# Side-chain swaps in an antibody Fv against a Chitinophaga lipocalin-like domain-containing protein

The target is a lipocalin-like domain-containing protein from Chitinophaga: MKKLMTSFLALTILAFVSCKKDHDDVPTPAGIAGTYTLYEVEQYNPPSTHALPNDEGEHGKLIVTVSSETAAKVQLLLYKNDQKEADETFDCKIGKDADGDIFLTTVDDNKNAAYFFDNEVDFYAVPGFRLGDRK

The starting Fv, with its heavy chain (HC) and light chain (LC) each numbered sequentially, is: VH: EVKLVESGGGLGQPGGSLRLSCATSGFTLSFNTMNWARQPPGKALEWLGFIRNYYGEDTTEYSASVKGRFTISRDNSQGILYLQMNTLRAEDSATYYCARNRRRSIAYWGQGTSVTVSS VL: DVLMTQTPLSLPVSLGDQASISCRFSQSLLQSSGNNYIEWYLQKSGQSPKLLIYKASNRASGVPDRFSGSGSGTDFTLKISRVEAEDLGVYYCFQQTHRPYTFGGGTKLEIK

Modelled complex:
């Protein structure tokens, strides 16, 4: 199992589901909605980085849906070949950082789960890993 | 306004140590990947390493030139980034910069602090 | 590790000229994201670096449109369509596709 986030096996992902609203100005949440393809998995300890898709048929995606100006849902889908290895959903609040960039926080523990930049998202809701994704 | 101010530079001895500080304001330090870079007088910039944001568990990576000798750390509650420089060498003489990522690029730079290691 | 070459080392120009600076790499900077993680910086004398271009071609906030970046894979170019006095200084490319991250050797843009 752990080998697969080192090797793509399903983890117990402690992401939770919920939404909060509010806010305010700018950029529209619709701009973050979409399907993002995983292109990179980074492990922090021990440090490693792996490109996706790979020769072993591992690949994945994030599906970001926006339900309001303050609420989004992220679905993480991981595959090996045609077999779905993980399907996890994260309910998130939409926020803006000091630069005005959009980020998501998980509702259950208020931890930042995602940062959006250009056509990419860095996804942090899998403990010990960063997922690089693009649409 | 995002601000980065380095301090702690000065004269060091070969084999000795110095600790550089980077006072930050206008952003939440713990949410940000932070870098150190240096520039010897009249030479090119050199990336030294980074410390990941707290979702990256404050883990660090270094260039080969400083790995094992330098350590990046931070105090998120005080908003201060540190570079601990051990086993100093003459080639460590440079202006040292702290820098903040935005959108996977190094977008904000401090003004630098000078370190001179006598030979 | 990734080897890189930035050329030229010195680029003498007259004001109003076009200028072109090149960086070449021993390994592709293109990831499966479709992006090349290369940046361009300007450092004026006595100042810290200032970000001009990120992801090969995106201008950073406040950067004039006379600056443009191009390229993919192993070869990248920064162009200045009409050099102004404020553009003089040393230009660096920087890659962060591969660890360790590396700067180019620099190109000094100066009046001939």

All structures and effects on binding described here are computed predictions, not measurements.

## HC R102N and LC S32R

In the prediction, HC R102N in CDR-H3 with LC S32R in CDR-L1 seems to hurt binding severely. In the starting design, HC R102 forms salt bridges with target D99 and D101, lies against D99 and hydrogen-bonds to its backbone, while LC S32 bonds to the backbone of target Y39.

The variant cannot be placed reliably on the target, so its contacts are unknown. Removing a positive charge from an acidic patch is a plausible cause, although the new LC arginine may contribute. The starting design remains the template, the best design so far and the basis of the next variant.

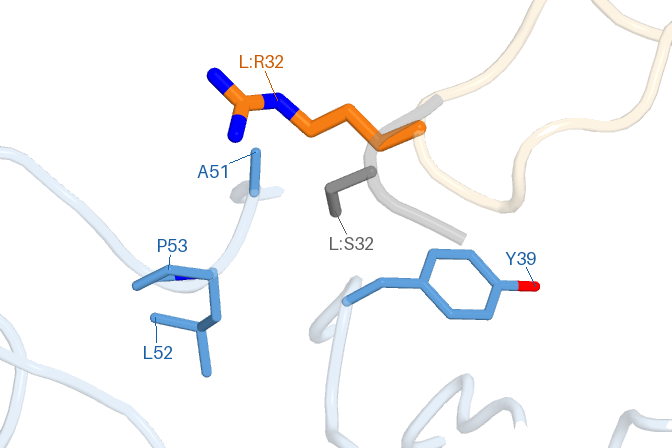
LC S32R, with the old side chain in gray, the new one in orange, and target Y39, A51, L52 and P53 in blue. Dashes in these pictures mark polar contacts in a single prediction; the discussion ignores those that don't recur across predictions.

## HC Y108H

After HC Y108H in CDR-H3, the binder is predicted to hold the target more loosely than the template does. The tyrosine rests against target D99 and hydrogen-bonds to it, whereas histidine only grazes it. The shorter side chain probably cannot reach far enough to replace the hydroxyl's bond, and the tyrosine is kept.

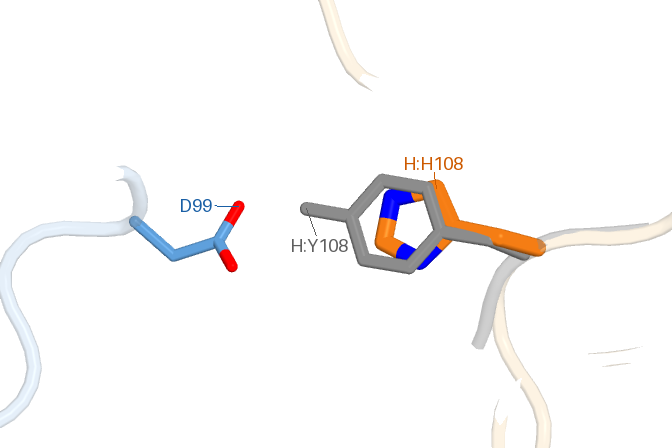
HC Y108H beside target D99.

## LC S32Y

With LC S32Y, modelled binding is likely on par with the template's. The serine's hydrogen bond to the backbone of target Y39 gives way to ring packing against target A51. Either the contacts compensate for each other or neither matters much. The swap is not adopted.

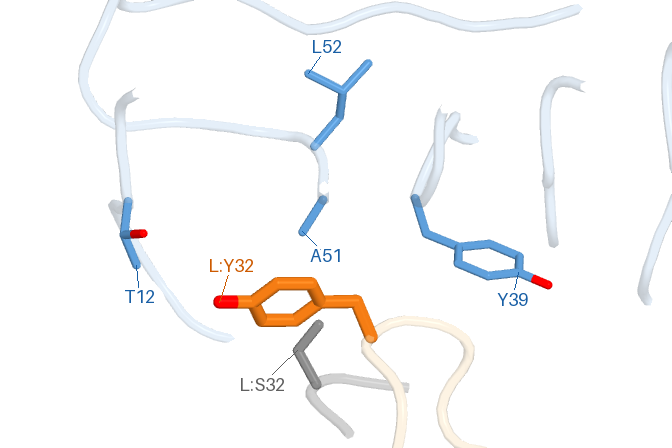
LC S32Y with target T12, Y39, A51 and L52.

## HC R52N, HC N53S and LC S33D

Under HC R52N and HC N53S in CDR-H2 and LC S33D in CDR-L1, predicted binding is roughly preserved. HC N52 loses the arginine's salt bridge to target E42 and its packing against Y44, and HC S53 loses the hydrogen bond to target Y124. LC D33 keeps the serine's contacts with target Y39 and R134 but brings a negative charge close to E40.

The binder also shifts, so that HC G26, F31 and Y54 meet target A98, T105 and E42, respectively, and HC E61 no longer sits near the like charge of target E42. This rearrangement may offset the losses. The template is unchanged.

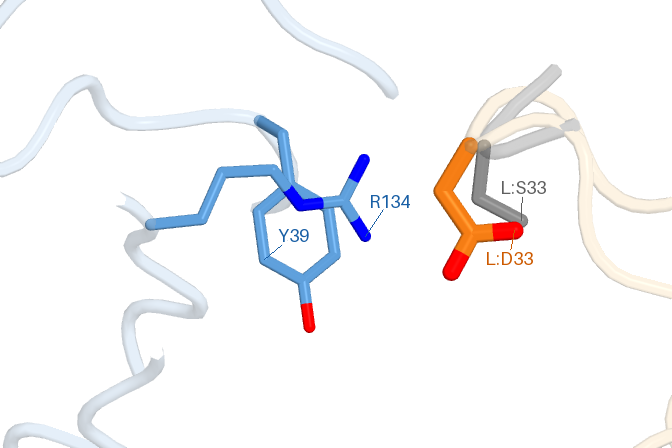
LC S33D near target Y39 and R134, with the old binder laid onto the new pose.

## HC F31N, HC G56Y and LC N35G

HC F31N in CDR-H1, HC G56Y in CDR-H2 and LC N35G in CDR-L1 make for an essentially unchanged binder in the prediction. HC N31 gives up only a marginal contact with target N112, and HC Y56 lies against target Y44 and Y124, where glycine offers almost no surface.

LC G35 loses the hydrogen bond to target E120, which gains a salt bridge from HC R104. Meanwhile, HC N53 loses its bond to target Y124 and HC T59 its packing against target Y44, so the new ring appears mainly to replace existing contacts. None of the swaps is kept.

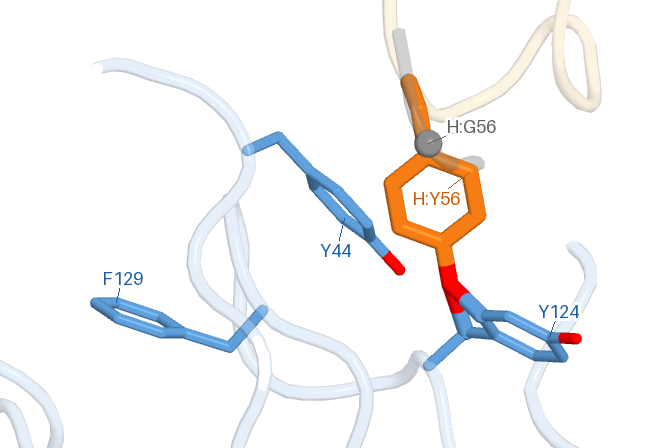
HC G56Y with target Y44, Y124 and F129.

## HC N53W, HC G56M and LC Y37N

Together, HC N53W, HC G56M and LC Y37N seem not to matter for computed binding. HC W53 trades a hydrogen bond to target Y124 for packing against N112 and Y124, and HC M56 settles against target Y44 and Y124. In CDR-L1, the shorter LC N37 loses the tyrosine's bond to target E120. The added nonpolar contact may balance the lost polar bonds, and the template stands.

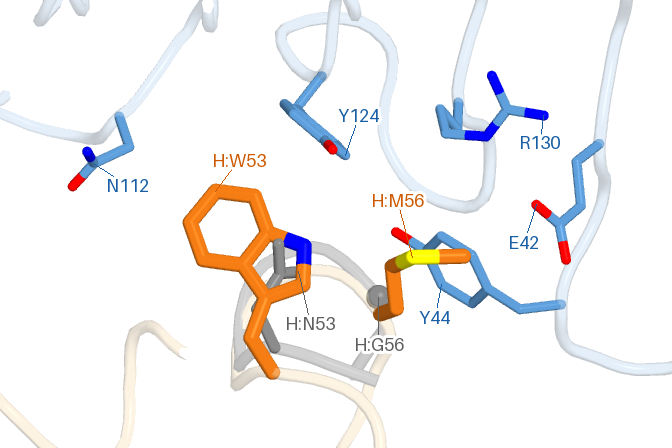
HC G56M and HC N53W with target E42, Y44, N112, Y124 and R130.

## LC S33I

After LC S33I, the binder is expected to grip the target more tightly than the template does. Isoleucine retains the serine's packing against target Y39 and its backbone hydrogen bond to R134, and also reaches T37 and P53. Nearby, LC S32 moves its hydrogen bond to the backbone of target P53, and LC Y37 comes to rest against target Y39.

A branched nonpolar side chain plausibly covers this surface better in the present pose, although such a fit may depend on the surrounding residues. This variant becomes the template.

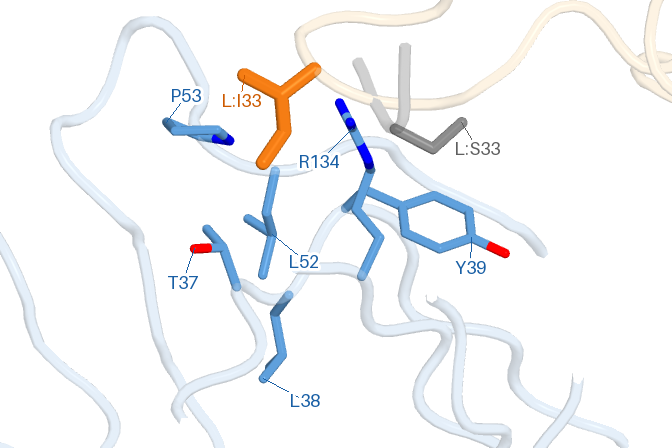
LC S33I with target T37, L38, Y39, L52, P53 and R134.

## HC Y55H

HC Y55H in CDR-H2 gives a binder likely level with the template in predicted affinity. Histidine keeps the tyrosine's packing against target N112 and Y124 and its bond to the N112 backbone, but no longer reaches K111. HC E57 and T59 lose contact with target Y44, while HC Y108 regains packing against target D99. A smaller aromatic ring appears adequate here, but it is not carried forward.

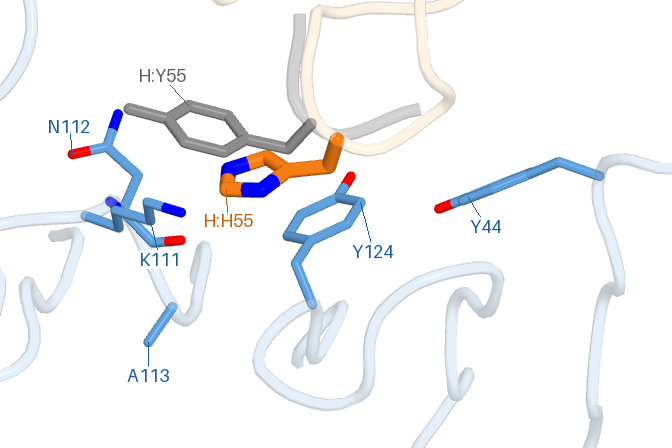
HC Y55H with target Y44, K111, N112, A113 and Y124.

## HC Y54T and LC Q31L

Under HC Y54T in CDR-H2 and LC Q31L in CDR-L1, modelled binding is improved. HC T54 loses the tyrosine's faint contact with target K111, and LC residue 31 only brushes target A51 before and after. The neighbouring HC Y55 leaves target K111 and exchanges its bond to the N112 backbone for one to that residue's side chain. These small changes do not clearly explain the gain. Both swaps enter the template.

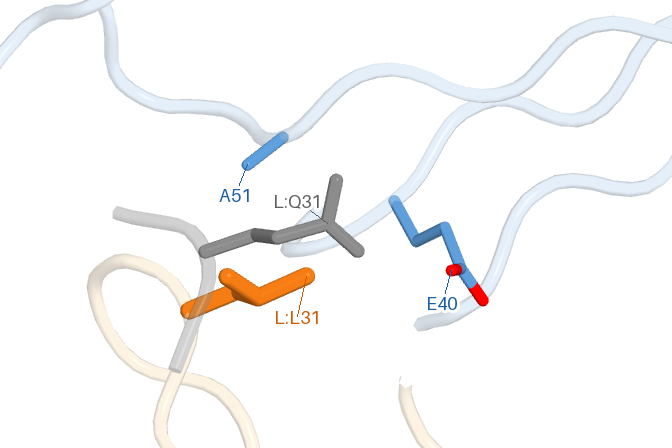
LC Q31L with target E40 and A51.

## HC Y55F and LC I33S

HC Y55F with the reversion LC I33S makes for a binder of about the same predicted strength. Lacking the hydroxyl, HC F55 loses the bond to target N112 but extends its packing to F103 and A114. The pose shifts, bringing HC F31 against target D97 and F103. LC S33 gives up target T37 and P53 while staying against Y39 and R134. A gain at one site could mask a loss at the other, or both swaps could be neutral. The template is retained.

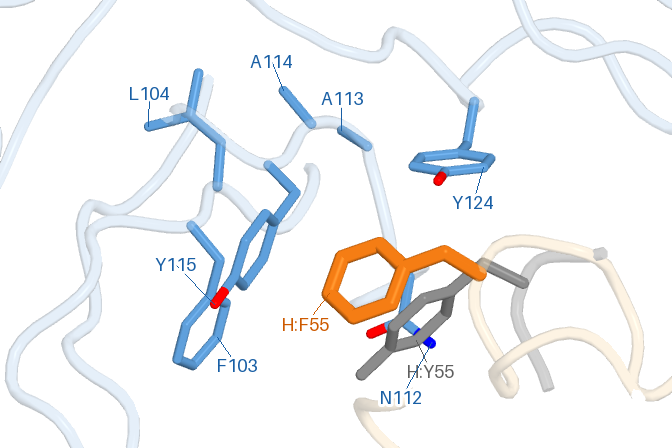
HC Y55F among target F103, N112, A114, Y115 and Y124.

## HC N32K, HC Y55F and LC S32G

The combination of HC N32K, HC Y55F and LC S32G seems to help binding in the model. In CDR-H1, where asparagine has no lasting contact, HC K32 forms salt bridges with target D97 and D99 and a hydrogen bond to Y115. HC F55 again exchanges its hydrogen bond for broader packing, now against target F103, N112, A114, Y115 and Y124, and HC F31 meets target D97 and F103. LC G32 gives up the serine's bonds to the backbone of target L52 and P53.

A long, positive side chain reaching the acidic patch is an attractive explanation, but no variant isolates the lysine. All three swaps pass into the template.

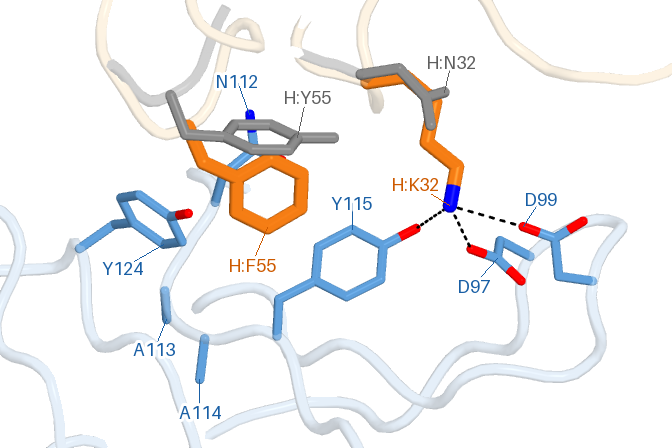
HC Y55F and HC N32K with target D97, D99, N112, A114, Y115 and Y124.

## LC L31R and LC I38L

After LC L31R and LC I38L in CDR-L1, the binder is predicted to hold on about as tightly as the template. LC R31 lies along target T49, H50 and A51, where leucine only skims A51, but it forms no salt bridge. LC residue 38 has no stable contact in either form. Extra contact with this stretch appears to add little, and neither swap is kept.

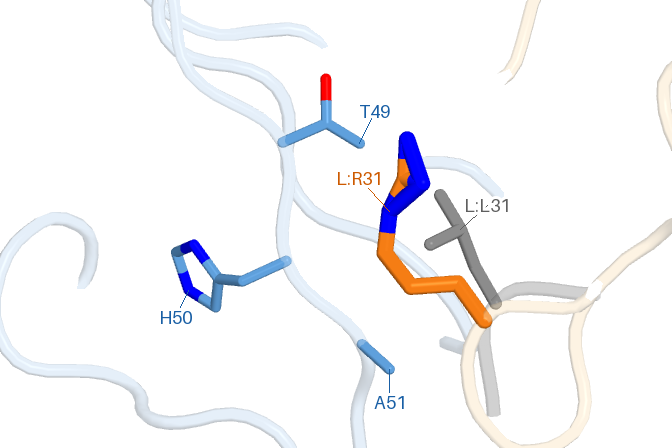
LC L31R near target T49, H50 and A51, with the old binder laid onto the new pose.

## HC F27V, HC T54H and HC R103L

With HC F27V, HC T54H and HC R103L, computed binding is likely looser than the template's. The first two positions, in CDR-H1 and CDR-H2, have little contact with the target before or after. In CDR-H3, HC R103 lies against target F117 and forms a salt bridge with D118. Leucine contacts target Y115, F117, E120 and D122 but cannot pair with an acid.

The neighbours also change: HC R102 loses its salt bridge to target D99, and HC R104 its contacts with target Y39 and F117. A nonpolar residue among carboxylates may unsettle the loop, although the other swaps could share the blame. The variant is set aside.

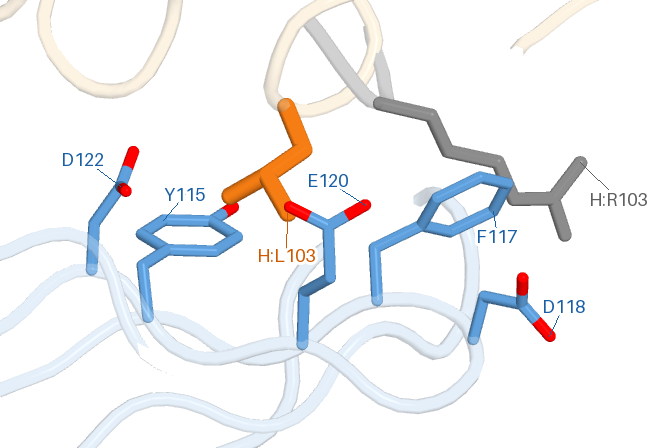
HC R103L with target Y115, F117, D118, E120 and D122.

## LC L31R and LC I33S

Under LC L31R and LC I33S, binding is expected to be largely preserved. This time LC R31 replaces the leucine's slight contact with target A51 by a salt bridge to E40, but it also approaches the positive R130. HC R104 loses its own bridge to target E40, so the acid may simply have changed partners. LC S33 rests against target Y39 without the backbone bond to R134. The template stays as it is.

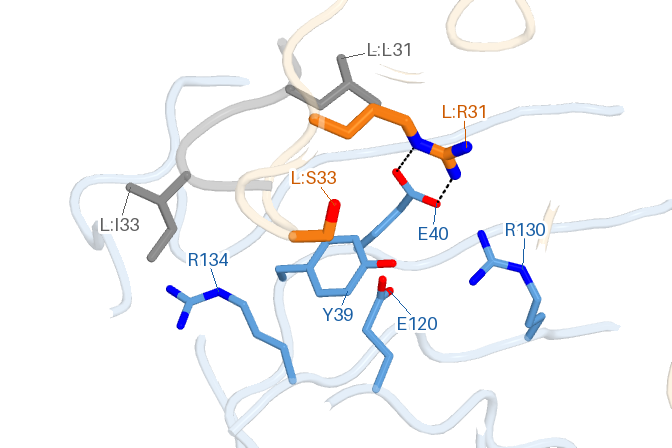
LC I33S and LC L31R near target Y39, E40, E120, R130 and R134, with the old binder laid onto the new pose.

## HC R102K, LC Y37L and LC R99N

HC R102K, LC Y37L and LC R99N make for a weaker predicted binder. HC K102 keeps the positive charge but leaves target D99 and D101 to pair with D24. LC L37 loses the tyrosine's hydrogen bonds to target Y39 and E120, and LC N99 in CDR-L3 loses the salt bridge to target E42.

Lysine may be unable to reproduce the bonding of arginine's broad guanidinium group, but with polar contacts lost at every swapped site, the decline cannot be assigned to one of them. None is adopted.

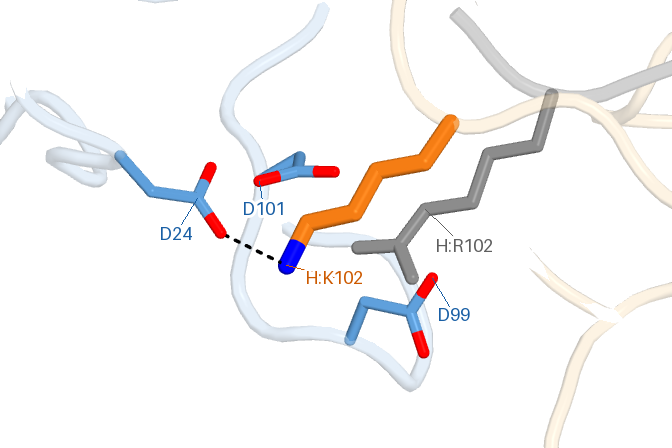
HC R102K with target D24, D99 and D101.

## LC I33S

On its own, LC I33S seems to make little difference to predicted binding. Serine lies against target Y39 and E120, and the backbone bond to target R134 passes to LC G32. In this template, LC I33 already lacks its earlier packing against target T37 and P53, which may explain why a residue that helps in the starting design is now dispensable. The template keeps the isoleucine.

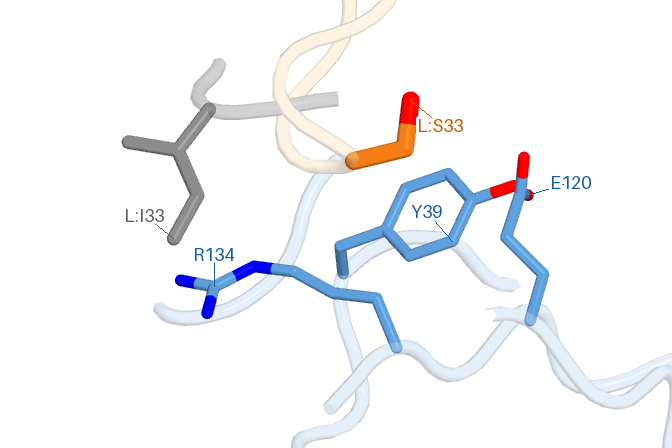
LC I33S near target Y39, E120 and R134, with the old binder laid onto the new pose.

## The design carrying HC N32K, Y54T and Y55F and LC Q31L, S32G and S33I

The best design overall, predicted to bind far better than the starting Fv, is: VH: EVKLVESGGGLGQPGGSLRLSCATSGFTLSFKTMNWARQPPGKALEWLGFIRNTFGEDTTEYSASVKGRFTISRDNSQGILYLQMNTLRAEDSATYYCARNRRRSIAYWGQGTSVTVSS VL: DVLMTQTPLSLPVSLGDQASISCRFSQSLLLGIGNNYIEWYLQKSGQSPKLLIYKASNRASGVPDRFSGSGSGTDFTLKISRVEAEDLGVYYCFQQTHRPYTFGGGTKLEIK

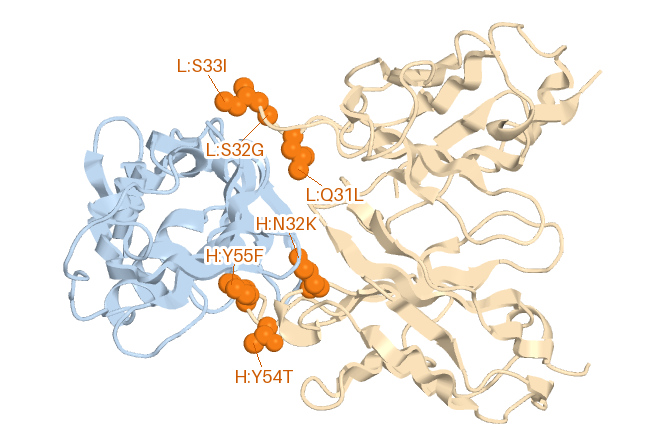
The whole final complex, with the target in pale blue, the binder in pale orange and the side chains that differ from the start as orange spheres.

The predictions favor a binder that meets this target's acidic surface with long, positive side chains. In the confidently modelled final interface, HC K32, R100 and R102 engage the patch formed by target D97, D99 and D101. HC R103 and LC K55 pair with target D118, HC R104 with target E40, and HC R52 and LC R99 with target E42. LC K55 also pairs with target E120, which takes hydrogen bonds from LC N35 and Y37. Tyrosine is preferred to histidine at HC 108, at least in the starting design.

Beside these charges, the predictions favor an aromatic ring at HC 55, where phenylalanine lies against target F103, A114, Y115 and Y124, with HC F31 also covering target F103. HC T54 and LC L31 are favored as a pair, for no evident structural reason. LC positions 31 to 33 accept several side chains, and the advantage of isoleucine at LC 33 depends on context. Added bulk at HC 53 and 56 brings no net gain in the combinations tried.

The swaps to avoid are chiefly those that disturb CDR-H3. Every variant that replaces HC R102 or R103 is predicted to bind more weakly, even when lysine preserves the charge, although each also carries other swaps. The predictions therefore favor keeping these arginines and building further charge pairing and nonpolar contact around them.